Interviewer: The target is a DUF2007 domain-containing protein from Marinilabiliaceae, possibly just one domain of it: MKRIIYGHRVDIEIYKALLEEADITCLVKNEFEEAASAGFGSGLPGNADLFVDESDFDKAETIINAYKESNE

The starting binder is a nanobody, numbered sequentially rather than by an antibody scheme: DVQLVESGGGSVQAGGSLRLSCAASGKTSSIGAMGWFRQAPGKEREGVAAGDTRLGDTYYADSVKGRFTVSLDNAENTVYLQMNSLKPEDTALYYCAAAKEVWVNPLREKNYDYWGQGTQVTVSS

Backbone model:
């Protein structure tokens, strides 16, 4: 499994649900690194990584992009 | 809520070097990736180089590998593109872009949320 996307946890959970509905196995990890310096690269405590099998990347990317476009 | 200001463009002879800078302001902790894109006359805009601001991983288009280096200064909220061994075909309008989400292939422009105004790079033979 490899990370396909990192973003806000609410959105990541939506993507996970869409992928599972399409029988794509995925994993969510909630990691936050507390950086000593302010600015970008610190990450956000409300963010998460979404992992899928590499064989499913194209299908998973298509599903997530279709969702994002219908919600713009 | 995120502003990007590019600088460092200009004219240079083939074989020369330029360093582009992009300063980010606003909600900078929400930025997961920074990318550089370019558009040459008569061509579609293409990804050049990108960096993951959290993990520090870097990505390059095949056409620039070994010549261009992307680097990040998180303390200054600034990303740089060091361009060495410049060729006339590198002539383009160079854009800085920022994304809230980080994708496995970070050179796709459709995944970027914020864009700078562009800075011209001209390489003469």
């Amino acid at each position: 499994m490899k990370r396909i996307i990192y973003g806000h946890r609410v959105d990541i959970e939506i993507y996970k649900a869409l992928l599972e509905e399409a029988d794509i196995t995925c994993l969510v990890k909630n990691e936050f690194e507390e950086a000593a310096s302010a600015g970008f690269g610190s990450g956000l405590p409300g963010n998460a990584d979404l992992f899928v099998d590499e064989s499913d990347f194209d299908k998973a990317e298509t599903i997530i992009n279709a969702y994002k476009e219908s919600n713009e | 809520d995120v502003q990007l200001v590019e600088s460092g463009g200009g004219s240079v002879q083939a074989g020369g070097s330029l360093r582009l800078s992009c300063a980010a302001s606003g909600k900078t902790s929400s930025i997961g990736a920074m990318g550089w894109f370019r558009q040459a006359p008569g061509k579609e805009r293409e990804g050049v180089a990108a960096g993951d601001t959290r993990l520090g991983d870097t990505y390059y288009a095949d056409s620039v590998k070994g010549r261009f280096t992307v680097s990040l200064d998180n303390a200054e909220n600034t990303v740089y593109l060091q361009m060495n061994s410049l060729k006339p075909e590198d002539t383009a309008l160079y854009y800085c872009a920022a994304a809230k989400e980080v994708w496995v292939n970070p050179l796709r422009e459709k995944n970027y949320d914020y864009w700078g105004q562009g800075t011209q790079v001209t390489v003469s033979s």

How does it sit on the target?

Designer: It has no reliably predicted placement. Every structure here, and every verdict on whether binding rises, falls or holds, is computed rather than measured.

Interviewer: Each round is compared with the baseline, the best design so far. What does E101L in the binder's CDR3 loop do?

Designer: Computed binding goes down. Leucine replaces a negative charge with a hydrophobic group, but neither design is placed well enough to show why that matters.

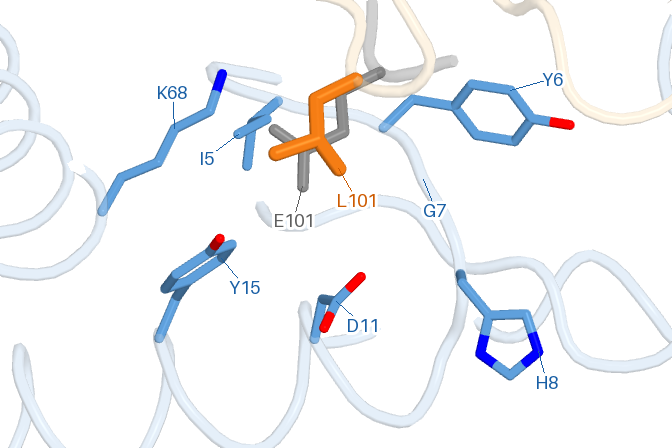
E101L, with the old side chain gray, the new one orange, and target residues including Ile5, Tyr15 and Lys68 blue. Only one of the repeated predictions is pictured each time, with dashes for its possible hydrogen bonds; the description keeps to bonds found in a majority of the models.

Interviewer: And E101D with V102I, in the same loop?

Designer: The pair is predicted to be neutral, and the baseline stays. Both substitutions keep their chemical character, though there are no dependable contacts to compare.

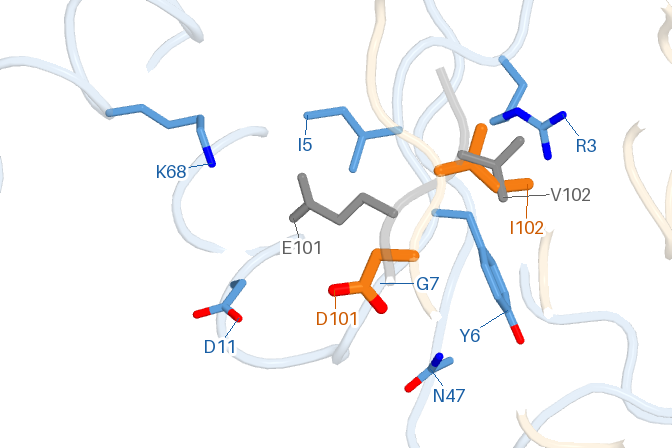
E101D and V102I, with target Ile5, Tyr6 and Lys68.

Interviewer: What about T53D in CDR2 with E101T?

Designer: That is predicted to be deleterious. One loop gains an acid and another loses one, but the placement remains too uncertain to explain the result.

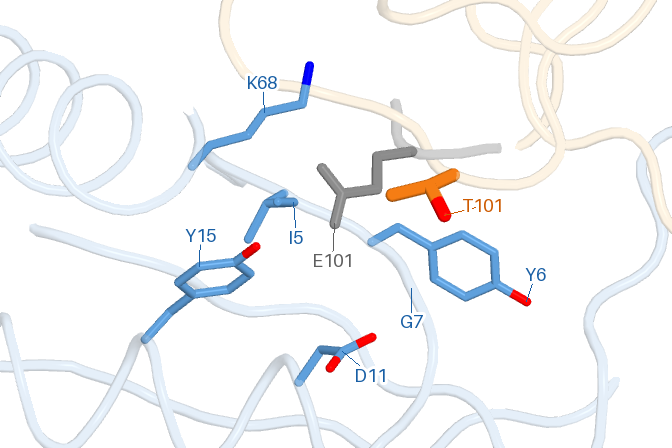
E101T, with target Asp11, Tyr15 and Lys68.

Interviewer: What happens with T28I in CDR1?

Designer: Computed binding goes up, making this the baseline. The nanobody now has a credible placement, with its Ile28 against target Phe40. A nonpolar side chain plausibly suits that ring better than threonine does.

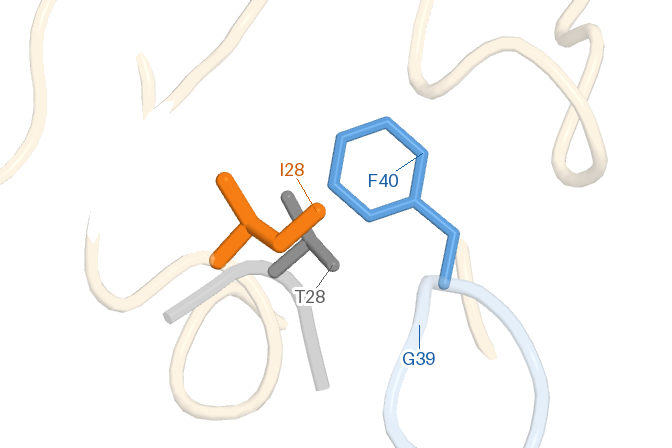
T28I, with target Gly39 and Phe40.

Interviewer: Next, V102I and V104Y in CDR3?

Designer: They are predicted to stabilize the complex greatly, and both carry forward. Before and after, binder residue 102 touches target Tyr6, and 104 touches target Ile4 and Phe57. Their backbones hydrogen-bond to those of Tyr6 and Ile4, like neighboring strands in a sheet.

The nanobody shifts, however. CDR1 loses its contacts with target Ala38 and Phe40, including Ile28's, while binder Arg54 and Lys110 gain salt bridges to target Glu31 and Glu61, respectively. That may explain the gain, but neither substitution can be credited alone.

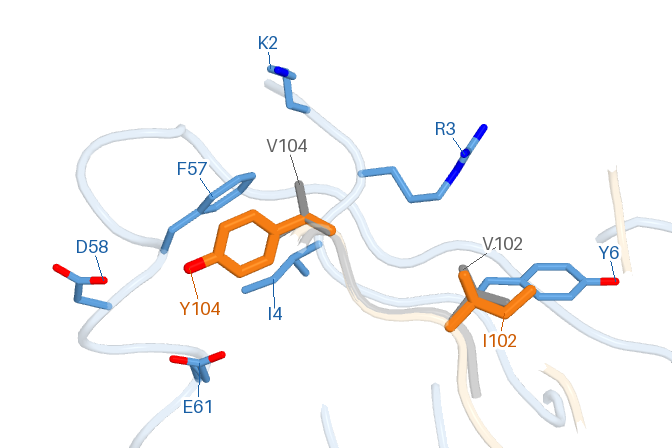
V104Y and V102I, with target Ile4, Tyr6 and Phe57.

Interviewer: How does Y104F fare?

Designer: It is predicted to destabilize the complex. Phenylalanine keeps the backbone bond to target Ile4 and still rests against Ile4 and Phe57. The missing hydroxyl seems to matter, though the contacts don't show how.

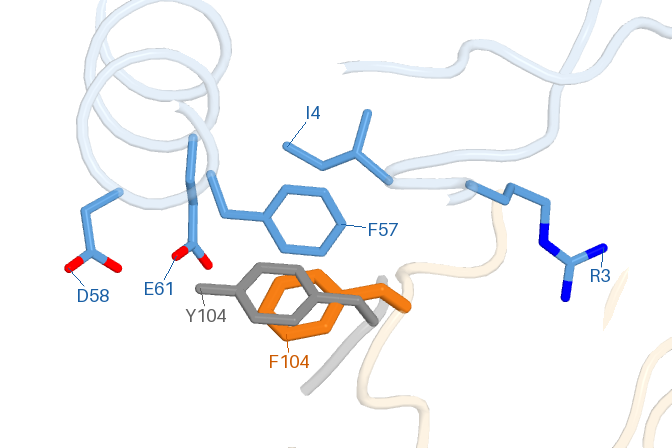
Y104F, with target Ile4, Phe57 and Glu61.

Interviewer: What about E101D with W103F, also in CDR3?

Designer: Computed binding drops sharply, and the placement becomes uncertain. In the baseline, Glu101 hydrogen-bonds to target Tyr15 and pairs with target Lys68, while Trp103 lies between the target's strand, at Ile4 and Ile5, and its helix, at Glu61, Ile64 and Asn65. Smaller side chains may span those distances poorly.

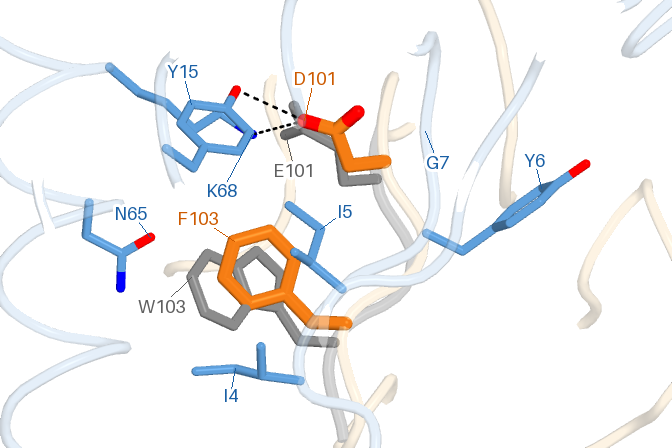
E101D and W103F, with target Ile5, Tyr15, Asn65 and Lys68.

Interviewer: And G32L in CDR1?

Designer: Computed binding is essentially unchanged, so it isn't kept. Glycine has no lasting target contact, whereas leucine reaches target Tyr6, to which binder Arg54 also gains a hydrogen bond. Extra contacts need not improve a design.

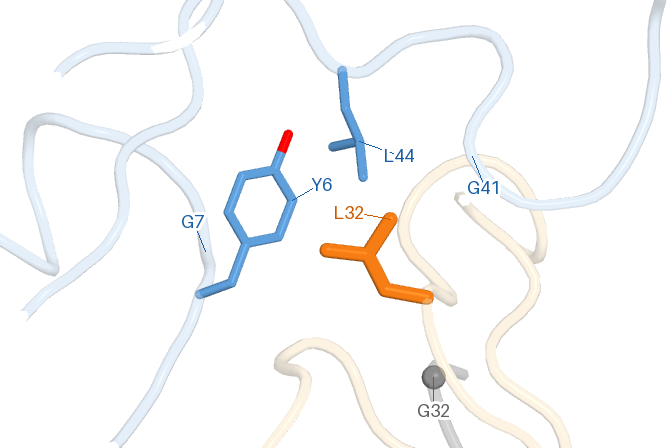
G32L, with target Tyr6, Gly7 and Leu44.

Interviewer: What comes of R54G in CDR2 with E101M?

Designer: The pair is predicted to be strongly deleterious, leaving no clear placement. Binder Arg54 lies against target Tyr6 and forms salt bridges with target Glu31 and Asp49. Glycine offers none of that, and methionine cannot replace Glu101's salt bridge. Either loss could be responsible.

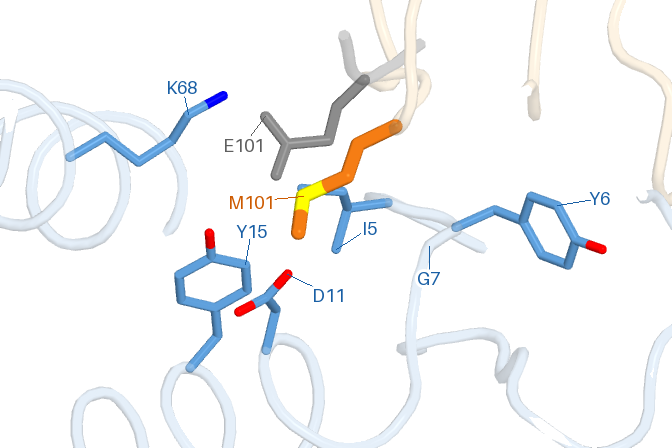
E101M, with target Ile5, Tyr15 and Lys68.

Interviewer: How about W103Y and Y104R?

Designer: Computed binding goes far down, and the complex has no settled arrangement. Tyrosine may fill tryptophan's space between strand and helix incompletely, while arginine brings charge to a position touching the target's nonpolar Ile4 and Phe57. Their effects can't be separated.

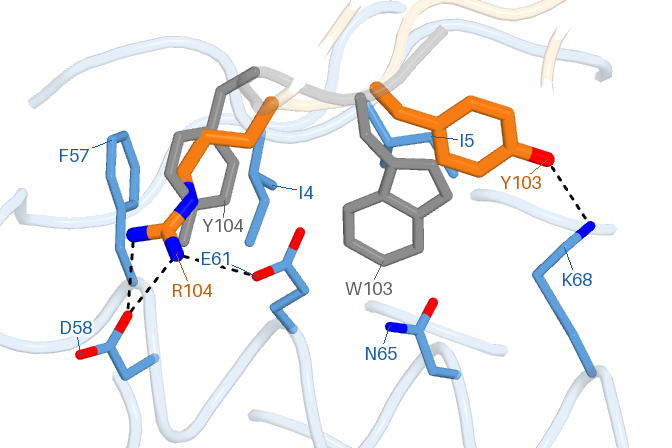
W103Y and Y104R, with target Ile4, Ile5, Phe57 and Glu61.

Interviewer: And E101M with R108G, both in CDR3?

Designer: They are predicted to destabilize the complex severely, with no trustworthy placement. The baseline pairs binder Glu101 with target Lys68 and binder Arg108 with target Glu61, so removing those charges probably loosens the loop's hold on the helix.

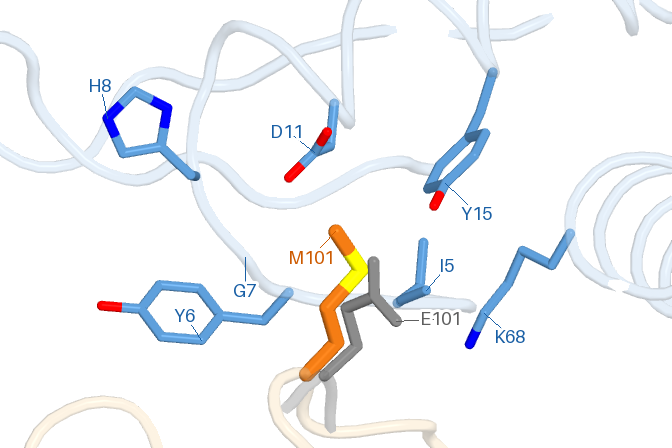
E101M, with target Asp11, Tyr15 and Lys68.

Interviewer: What do Y104D and D113I do?

Designer: Computed binding falls steeply, and the nanobody can't be placed reliably. Isoleucine removes the salt bridge from Asp113, late in CDR3, to target Lys68. Aspartate at 104 may also be costly, putting a charge where a ring lay against target Ile4 and Phe57.

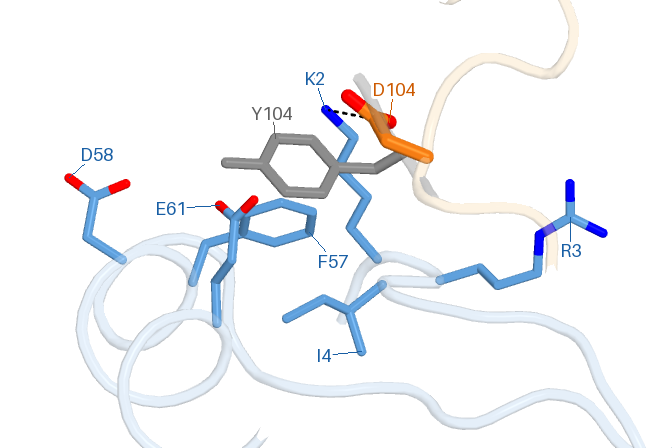
Y104D, with target Ile4, Phe57 and Asp58.

Interviewer: What about Y104S with K110R, within CDR3?

Designer: This round is predicted to be beneficial and becomes the baseline. Ser104 keeps the backbone bond to target Ile4 and still touches Ile4 and Phe57. Where Lys110 paired with target Glu61, Arg110 lies along target Asn65 and pairs with Glu69.

Binder Asn105 gains a hydrogen bond to target Glu61 as binder Asn111 loses its own, and binder Arg108 gains a salt bridge to target Asp58. Binder Glu101 and Trp103 lose packing against target Tyr15 and Ile4, respectively. Better charge pairing along the helix may outweigh those losses, though neither substitution is isolated.

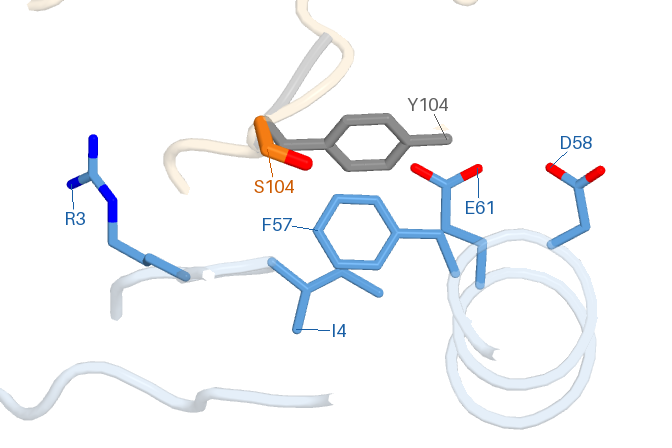
Y104S, with target Ile4, Phe57 and Glu61.

Interviewer: Then I102V with S104F?

Designer: Computed binding goes down. Both positions keep their contacts, but the nanobody shifts. Its Ile31, Met34 and Thr53 meet target Phe40, while its Asn105 leaves target Glu61 and its Glu101 leaves target Tyr6. That appears to be a poor trade.

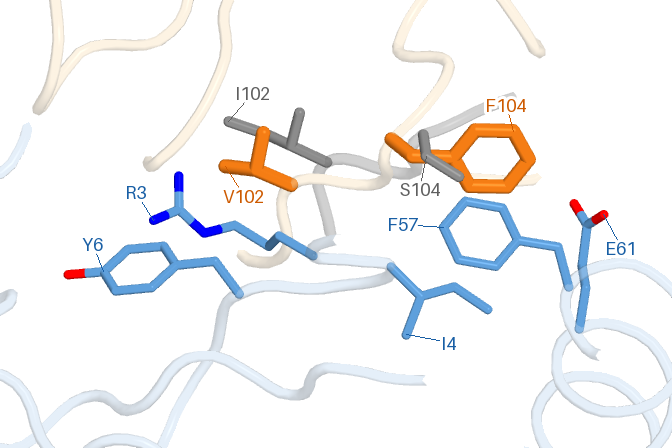
S104F and I102V, with target Ile4, Tyr6 and Phe57.

Interviewer: And I102K with S104V?

Designer: These are predicted to be highly deleterious, and no convincing placement remains. Both positions pair with the target's strand in the baseline. Lysine may suit target Tyr6 less well than isoleucine, and valine removes the hydroxyl at 104, but either could be the cause.

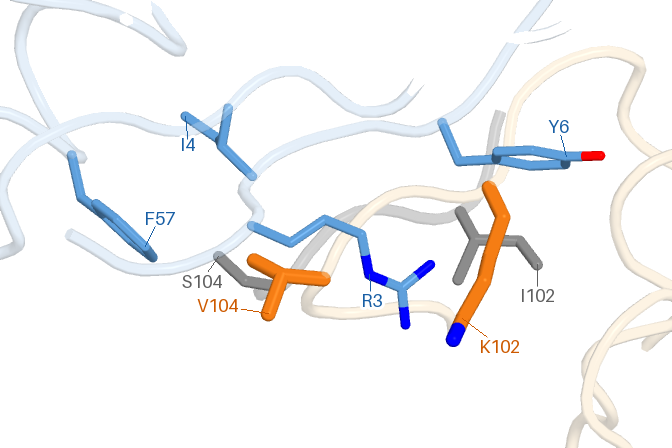
S104V and I102K, with target Arg3, Ile4, Tyr6 and Phe57.

Interviewer: How does E101D fare with N105F, also in CDR3?

Designer: Computed binding goes down a long way. Asp101 keeps the bonds to target Tyr15 and Lys68 but no longer touches Tyr6. Phe105 meets target Phe57, giving up asparagine's hydrogen bond to Glu61, and binder Ser104 loses Phe57. Gains elsewhere, including binder Trp103 touching target Ile4, don't compensate. A nonpolar ring may be ill suited beside the acidic helix, although the shorter acid could contribute.

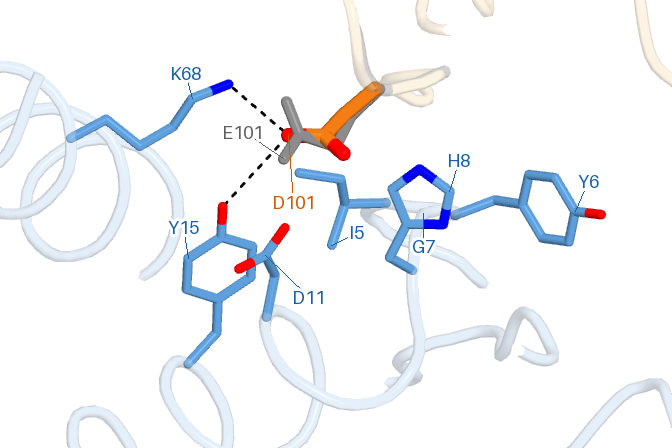
E101D, with target Tyr6, Tyr15 and Lys68.

Interviewer: What about W103M and R110G?

Designer: They are predicted to destabilize the complex greatly, leaving its arrangement unresolved. Methionine lacks the broad ring that lies against target Ile5 and Ile64, and glycine cannot form a salt bridge with target Glu69. Both losses plausibly matter.

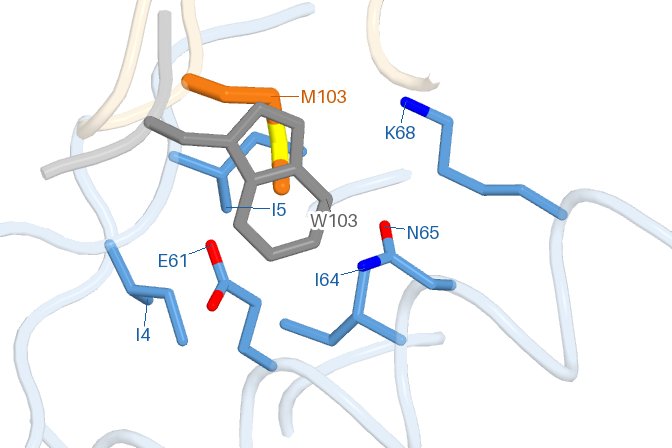
W103M, with target Ile5, Glu61, Ile64 and Asn65.

Interviewer: And N105R alone?

Designer: Computed binding goes up, and the substitution is kept. Where asparagine hydrogen-bonded to target Glu61, arginine forms salt bridges with Asp58 and Glu61 and rests against Phe57. Its long chain and positive tip seem to suit this aromatic and acidic patch. Binder Ser104 trades its Phe57 contact for a hydrogen bond to the backbone of target Arg3, and binder Asn111 regains its bond to Glu61.

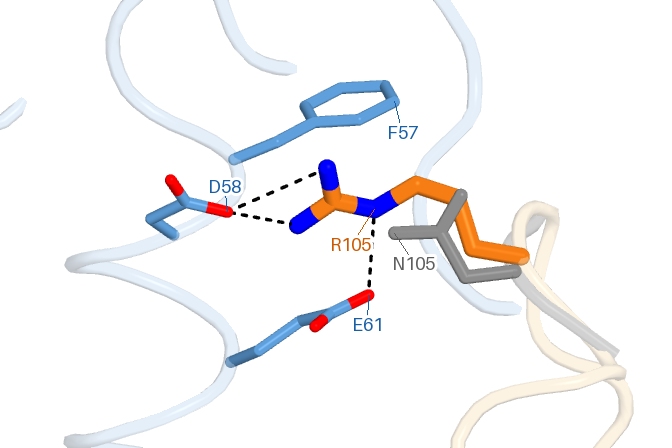
N105R, with target Phe57, Asp58 and Glu61.

Interviewer: Which design is best overall?

Designer: That one, carrying T28I, V102I, V104S, N105R and K110R relative to the start: DVQLVESGGGSVQAGGSLRLSCAASGKISSIGAMGWFRQAPGKEREGVAAGDTRLGDTYYADSVKGRFTVSLDNAENTVYLQMNSLKPEDTALYYCAAAKEIWSRPLRERNYDYWGQGTQVTVSS

Its computed binding is far better than the starting design's, and its interface is predicted with confidence.

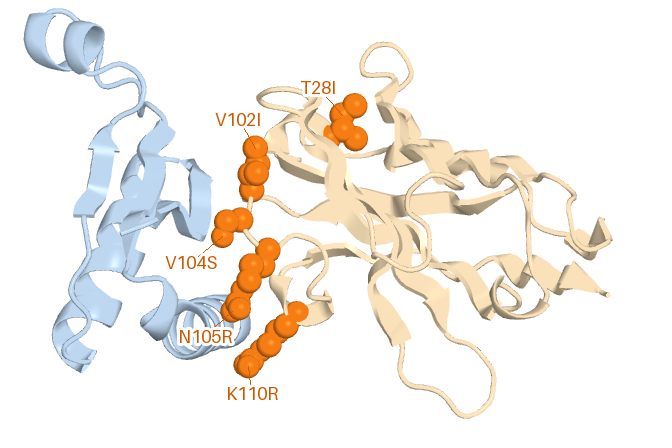
The final complex, with the target pale blue, the binder pale orange, and side chains that differ from the start as orange spheres.

Interviewer: So what does this target want from a binder?

Designer: The predictions favor a CDR3 that pairs its backbone with target Ile4 and Tyr6 through positions 102 and 104. They favor a nonpolar isoleucine at 102 and tryptophan at 103, spanning strand and helix. Serine and tyrosine at 104 both appear in improved designs, suggesting that a hydroxyl helps, though only Y104F isolates it.

Around that core, they favor complementary charges. Binder Arg105, Arg108 and Arg110 face the target helix's Asp58, Glu61 and Glu69, and binder Glu101 and Asp113 meet its Lys68. In CDR2, Arg54 pairs with target Glu31 and Asp49.

They disfavor designs that strip those charges, shrink Trp103, put charge at 102 or 104, or place phenylalanine at 104 or 105, although most of that evidence comes from paired substitutions. Added CDR1 contact brings no predicted gain once CDR3 and Arg54 carry the interface.